The starting design is a helical minibinder of 87 residues, directed at an archease domain-containing protein from Candidatus Uhrbacteria.

Target: MGVTITSIEDARGILQKRKNIPIDEDYIHVILTFVLEIRANLGRNLVEVRLRPESFDRINSAPTVACLAIDALMAGQTPSRKKAYLTFREDGRTVEVKFLHV

Starting design: SDEELLVKLMRLRGYEVSEEFRKAIEEVYGNPRERLIGFAYAALTFADLSPEDRKELRKAVREFRKNPKGLKRLREVIRRLVEKYEQ

Here is the predicted structure of the unmutated complex.
Amino acid sequence: MGVTITSIEDARGILQKRKNIPIDEDYIHVILTFVLEIRANLGRNLVEVRLRPESFDRINSAPTVACLAIDALMAGQTPSRKKAYLTFREDGRTVEVKFLHV
Amino acid sequence: SDEELLVKLMRLRGYEVSEEFRKAIEEVYGNPRERLIGFAYAALTFADLSPEDRKELRKAVREFRKNPKGLKRLREVIRRLVEKYEQ
Repeated sequence: MGVTITSIEDARGILQKRKNIPIDEDYIHVILTFVLEIRANLGRNLVEVRLRPESFDRINSAPTVACLAIDALMAGQTPSRKKAYLTFREDGRTVEVKFLHV
Repeated sequence: SDEELLVKLMRLRGYEVSEEFRKAIEEVYGNPRERLIGFAYAALTFADLSPEDRKELRKAVREFRKNPKGLKRLREVIRRLVEKYEQ
């Protein structure tokens, strides 16, 4: 099923499997820190992450990759069959994260 | 430590680093070098640094990520930014 991410290499491997999405090393770390903030807030019904505009734009440029990274990193932290859904607020800074059954 | 200076920098610039976030960093960035990289990227992701300061920190963390000898420069940048934003 899901594998808990325990290293940067695990995160890199997941992201690089998406051959149509060019991902550099900075992006890997930005999205990973973003996901770790989500992980730190899992006790809430809705997680809101406020980002600098540049970071918001980078994550919003590849939201499917972000969702896949979140799902993979959260596999050991959430019940299986839940998927992350992202809403990018119009303020250009806030990303809302929900985990819904599929 | 360099990690605590980055936590302080983030606190000064609008992002409170929770104990849960620290723990999450430590679980994934699993050694001292990686942890420093993780906290530096957290600052780049969340903290309200000026564009020039972000660029300088990003460059320093990139160099350290590629080569451990870059620690000295990264440390210098971190210390300078904390000093700057404390004022």

Binder helix 2 lies against target L32, L36 and A40. Helix 3 runs past target H29 and T33 to the loop at R52, and arginines on helix 4 reach target D26 and E54. All structures and binding outcomes here are computed, and none comes from a measurement.

Each candidate adds binder mutations to the reference, the best design so far, and is compared with it.

## Candidate 1

Y29L/D48G/R62M replaces a tyrosine that touches target I8 and L32 and hydrogen-bonds to H29, plus the salt-bridge partners of target R93 and D26. This variant is predicted to bind much less tightly. It has no reliable placement, perhaps because it gives up these polar anchors together.

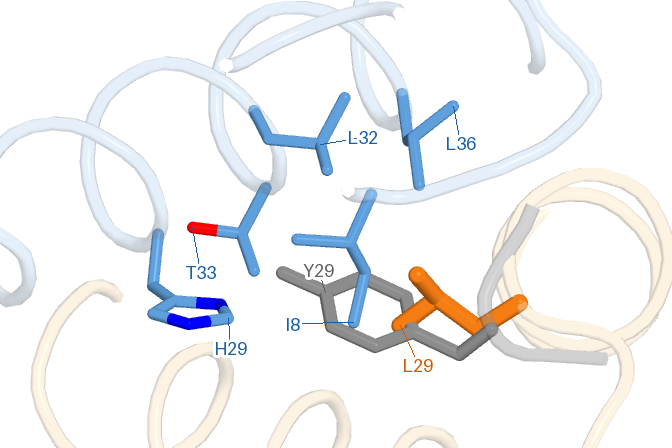
Y29L overlaid on the reference pose near target I8, H29 and L32, with the old side chain gray, the new one orange and target residues blue. Only one of the repeated predictions is pictured each time, with dashes for its possible hydrogen bonds; the text goes by what most predictions agree on, which may be fewer bonds.

## Candidate 2

In Y15F/K55E, the tyrosine touches and hydrogen-bonds to target E37, while the lysine has no lasting contact. The modelled complex strengthens, and this becomes the reference. F15 still rests against target E37, so the hydroxyl seems dispensable. Binder R58 switches its salt bridge from target E54 to D26, which binder Y41 releases. Neither mutation can be credited alone.

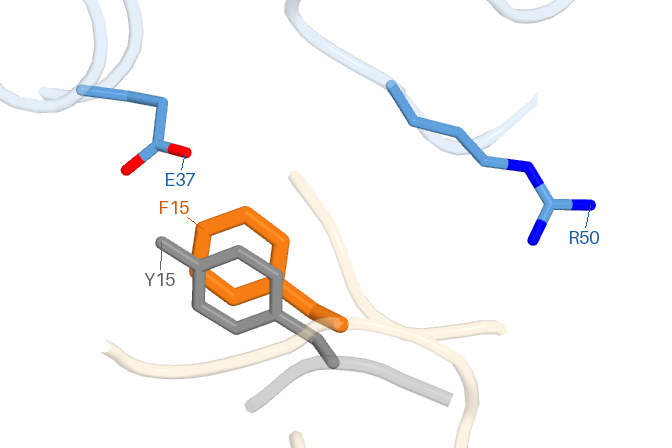
Y15F beside target E37 and R50.

## Candidate 3

F21V/V28N/T45A changes residues that meet target L36 and E37 (F21), I5, L32 and L36 (V28), and T33, R52 and S55 (T45). Predicted affinity decreases sharply, and no clear binding mode emerges. Smaller side chains and a polar amide probably cover this largely hydrophobic surface poorly.

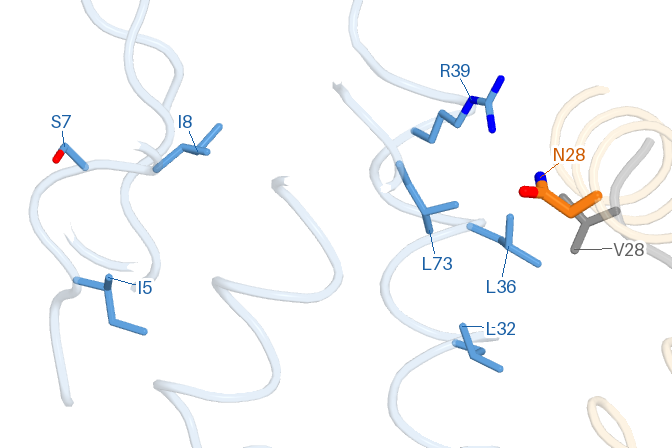
V28N among target I5, I8, L32 and L36.

## Candidate 4

T45A/F46K/R62K alters the threonine hydrogen-bonded to target T33, the phenylalanine against target T33 and L51, and the arginine paired with target D26. Computationally, it compares very unfavorably with the reference. The binder shifts: A45 only grazes the target, K46 pairs with target E37, and K62 moves to target E25. The new salt bridge apparently cannot replace the lost fit.

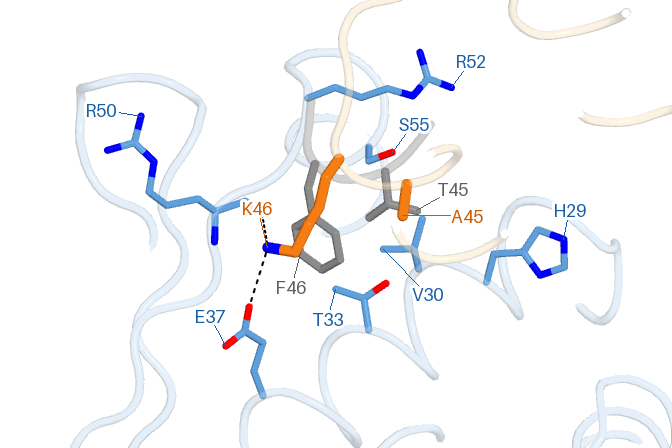
F46K and T45A near target T33, E37 and R52.

## Candidate 5

E20N/F46Y/D48S changes the residues touching target A40, T33 and L51, and R93, respectively. The model suggests far lower affinity and finds no dependable arrangement. A hydroxyl may fit badly at position 46, though S48 also gives up a salt bridge.

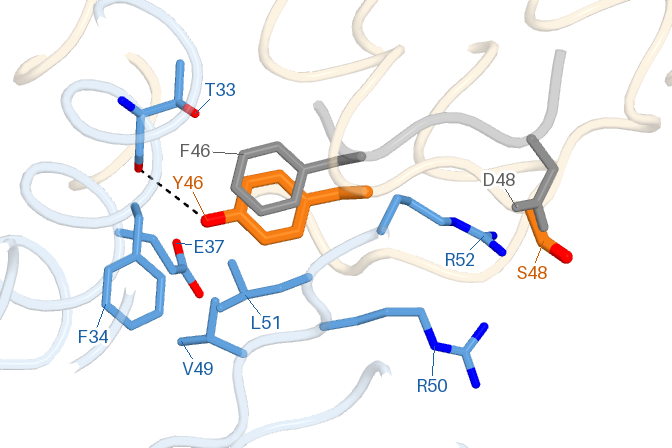
F46Y and D48S near target T33, V49 and L51.

## Candidate 6

E20Q/T45V/R54A changes the glutamate against target A40, the threonine hydrogen-bonded to target T33, and an arginine close to the like-charged target R52. The variant is predicted to bind more tightly and becomes the reference. Q20 keeps its contact, and V45 meets target V30 while retaining backbone hydrogen bonds to R52 and S55. Binder Y41 regains target D26. Better nonpolar contact at 45 and relief of repulsion at 54 may both contribute.

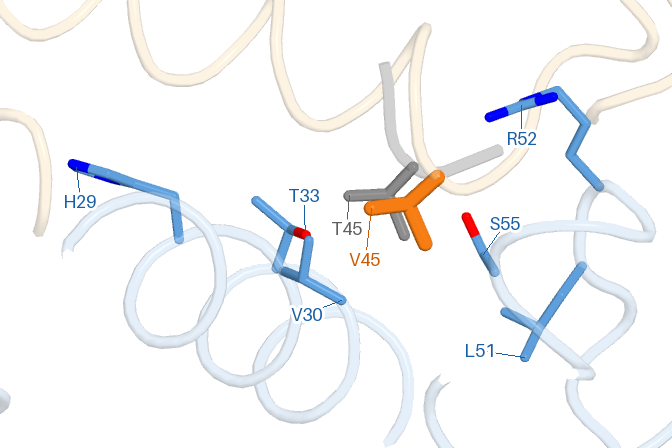
T45V among target V30, T33, R52 and S55.

## Candidate 7

In F21I/A47W/R65L, F21 lies against target L36 and E37, A47 skims target R52, and R65 touches target E25 and pairs with D26. The computed complex weakens. I21 trades target L36 for A40, W47 makes a backbone hydrogen bond to target R52, and L65 moves to target H29. Losing L36 may matter, but the cause is not isolated.

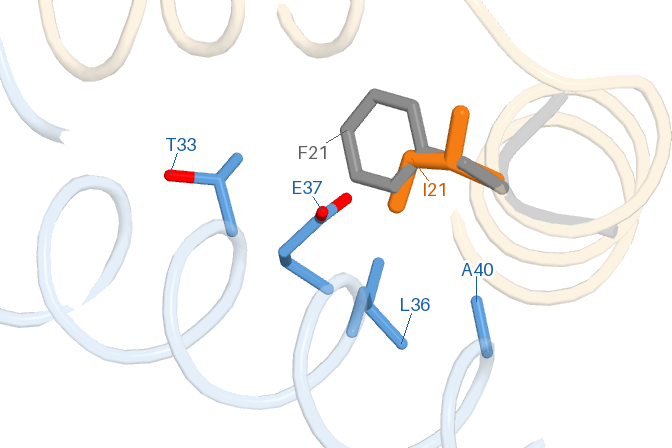
F21I beside target L36, E37 and A40.

## Candidate 8

F15H/A47W replaces the ring against target E37 and the alanine at the edge of target R52. Expected affinity decreases. H15 makes only faint contact, and W47's backbone bonds to target R52 while binder L44 loses its bond there. The more polar histidine may be a poorer cover for this spot, although W47 could also be responsible.

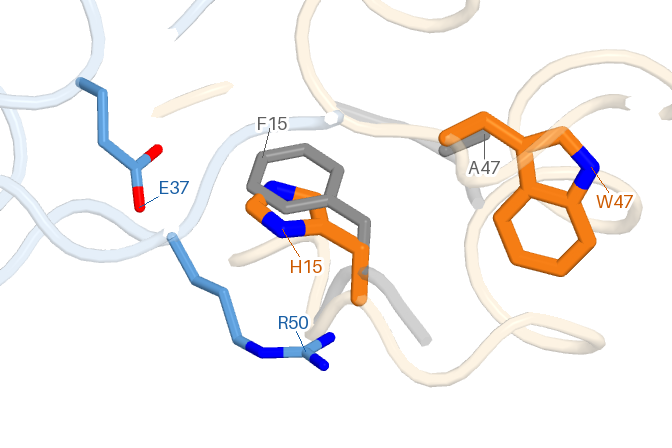
F15H and A47W, with target E37 and R50.

## Candidate 9

E27T/Y41V/V45Y changes the partner of target R39, the tyrosine on target D26 and H29, and the valine against target V30. In the model it binds far less favorably, without a settled position. Tyrosine may be too large for site 45, and the other mutations remove polar links.

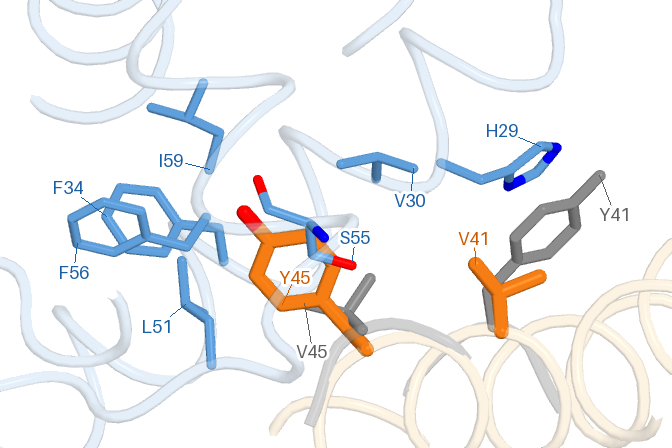
V45Y and Y41V overlaid on the reference pose near target H29, V30 and L51.

## Candidate 10

I37H/V45F replaces a light contact with target H29 and the valine beside target V30. The model puts affinity far lower and cannot place the binder with confidence. A ring at 45 plausibly crowds the neighboring backbone hydrogen bonds, though H37 may contribute.

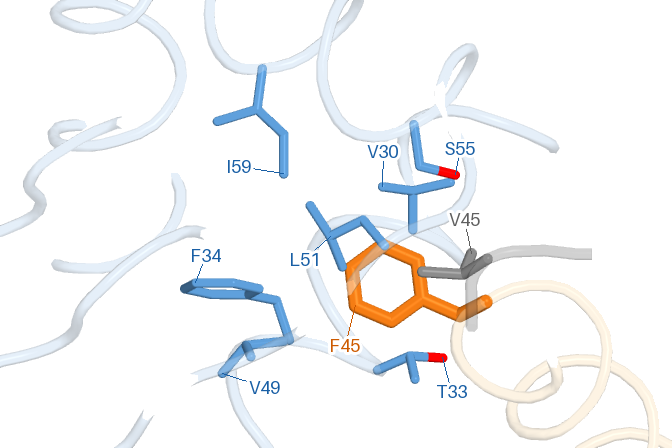
V45F among target V30, T33 and L51.

## Candidate 11

V45A/F46K/A54R changes the residues against target V30 (V45), against T33, E37, V49 and L51 (F46), and just reaching R52 (A54). Predicted binding is much looser, and the binder slides. A45 keeps target V30 but loses its backbone bonds. K46 pairs with target E37 and R54 with target D26, but R54 again approaches target R52. Added salt bridges seem a poor exchange for the original fit.

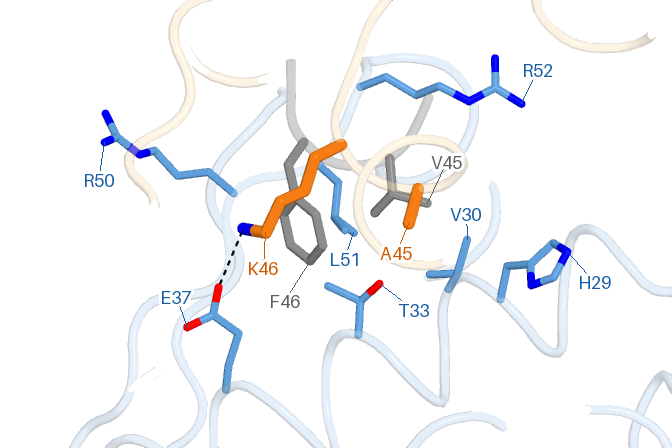
F46K and V45A near target V30, E37 and R52.

## Candidate 12

Y41R/V45A replaces the tyrosine on target D26 and H29 and the valine on target V30. The modelled complex weakens greatly and has no well-defined geometry. Arginine could in principle pair with target D26, but losing the ring and shrinking residue 45 likely leaves the surface underfilled.

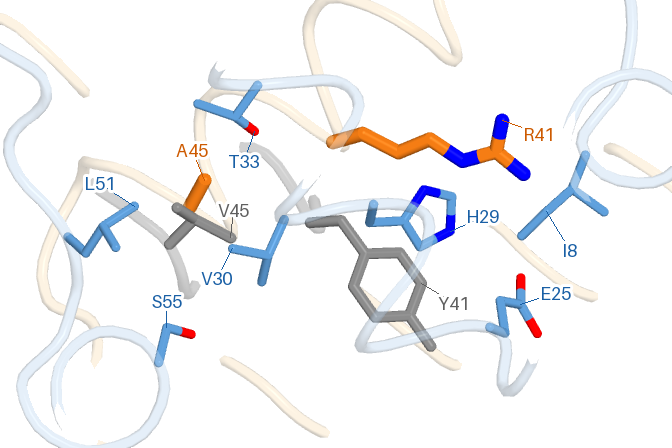
V45A and Y41R near target H29, V30 and T33.

## Candidate 13

F21Y/V45M changes the contacts with target L36 and E37 and with target V30. Computed affinity falls steeply, leaving the docking uncertain. Methionine is nonpolar but longer than valine, so shape may matter at 45; the hydroxyl at 21 is another possible cause.

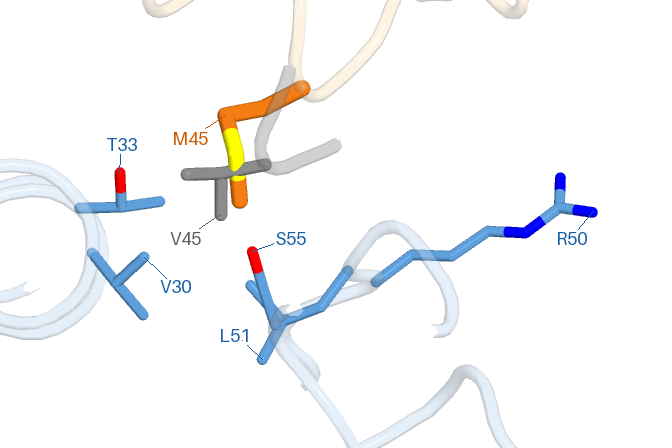
V45M near target V30, T33 and L51.

## Candidate 14

In E34M/A42R/L44F, E34 touches target I8 near the like-charged E9, A42 skims target T33, and L44's backbone bonds to target R52 and S55. The prediction is far less favorable than for the reference. R42 pairs with target E37 and F44 leans on target R52, but the S55 bond disappears and M34 hardly reaches target I8. Binder R62 also releases target D26. The added bulk may disturb how helix 3 sits.

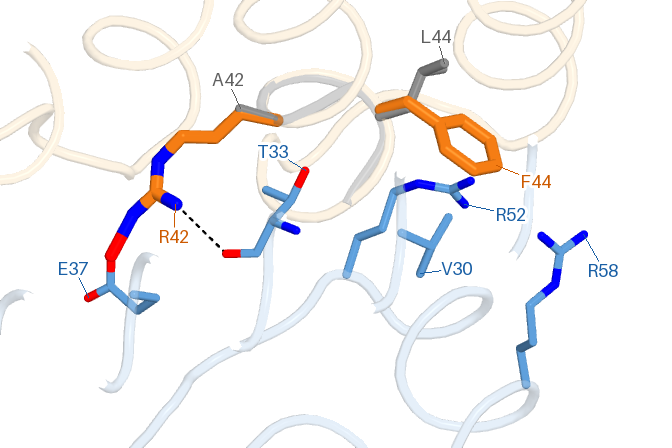
L44F and A42R near target T33, E37 and R52.

## Candidate 15

E27Y/L44I/F46L changes the partner of target R39, the leucine bonded through its backbone to target R52 and S55, and the ring over target V49 and L51. The model gives much lower affinity and no trustworthy complex. Leucine may underfill site 46, and branching at 44 may strain the helix end.

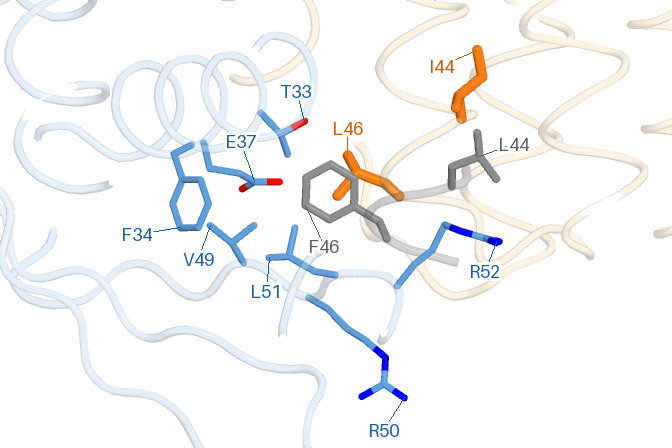
F46L and L44I near target V49, L51 and R52.

## Candidate 16

I25E/E34D/A42N alters residues that brush target T33 and L36 (I25), touch I8 (E34), and brush T33 (A42). The variant is expected to bind far less tightly and has no clear placement. These modest contacts hardly explain that; polar groups at 25 and 42 might disrupt the binder's own packing.

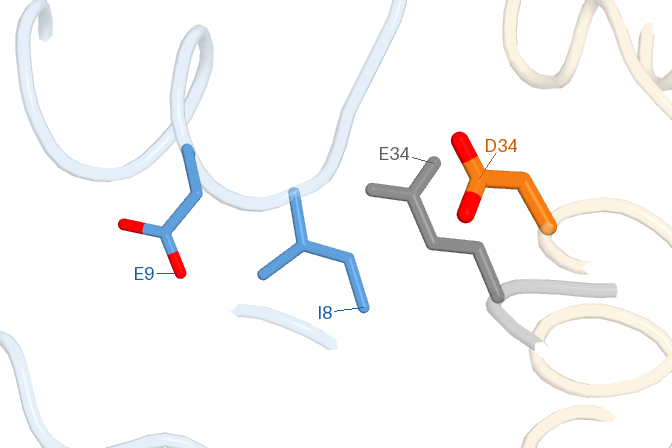
E34D beside target I8 and E9.

## Candidate 17

In F21L/S50E/R65I, F21 meets target L36 and E37, S50 has no persistent contact, and R65 touches target E25 and pairs with D26. The predicted complex strengthens, making this the reference. L21 keeps both contacts, I65 rests on target E25, and E50 stays free. Binder V28, Y29 and Y41 gain target T6, L36 and V30, respectively. Closer nonpolar packing may outweigh the salt bridges to target D26 that positions 62 and 65 lose.

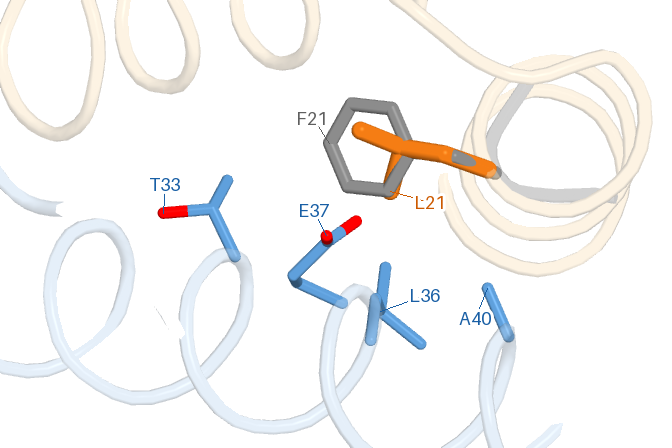
F21L beside target L36 and E37.

## Candidate 18

A24M/L44H/F46K changes the alanine on target L36, the leucine whose backbone bonds to target S55, and the ring on target T33, E37, V49 and L51. Modelled affinity decreases. M24 extends to target R39 and A40, H44's backbone bonds to target R52 instead, and K46 pairs with target E37. Leaving target V49 and L51 uncovered is a likely cost.

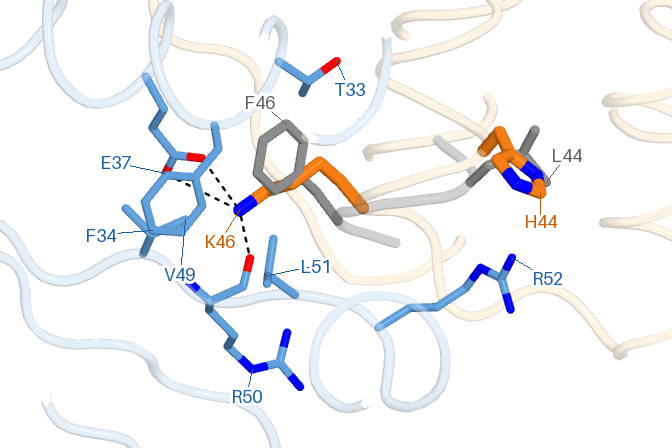
F46K and L44H near target E37, V49, L51 and R52.

## Candidate 19

F15W/Y29M/L44V replaces the ring on target E37, the tyrosine on target I8, H29, L32 and L36, and the leucine bonded to target S55. Computationally it binds far worse, with no convincing orientation. Like leucine earlier, methionine at 29 lacks the ring and hydroxyl, which may explain part of the loss.

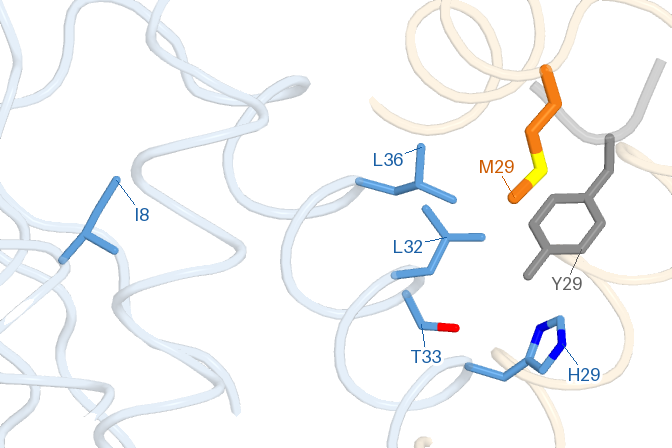
Y29M among target I8, H29, L32 and L36.

## What the target favors

The best design is candidate 17, which carries Y15F/E20Q/F21L/T45V/S50E/R54A/K55E/R65I. It is predicted to bind far better than the start, with a confidently modelled interface.

Final design: SDEELLVKLMRLRGFEVSEQLRKAIEEVYGNPRERLIGFAYAALVFADLEPEDAEELRKAVREFIKNPKGLKRLREVIRRLVEKYEQ

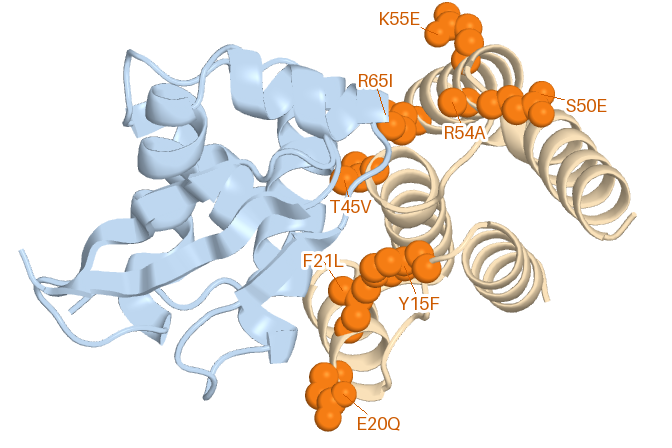
The final complex, with the target pale blue, the binder pale orange and side chains that differ from the start as orange spheres.

Mutations always come in groups here, so single-position preferences are inferences. The predictions favor close nonpolar coverage of the target helix from H29 to A40 and its neighboring residues. Binder L21, A24 and V28 cover target L36, and F15 rests against target E37. Tyrosines at 29 and 41 combine ring contact with hydrogen bonds to target H29 and D26.

At the end of helix 3, the predictions favor a compact, branched residue at 45, with valine against target V30, and phenylalanine at 46 over target V49 and L51. Every candidate with alanine, methionine or an aromatic at 45, or with a replacement for L44 or F46, is predicted to bind worse. Backbone hydrogen bonds to target R52 and S55 appear to secure this region.

Around the edge, the favored design keeps binder E27 and D48 paired with target R39 and R93, and places alanine at 54 beside target R52. The predictions argue against positive charge at 54, tryptophan at 47, and trading nonpolar fit for a salt bridge to target E37.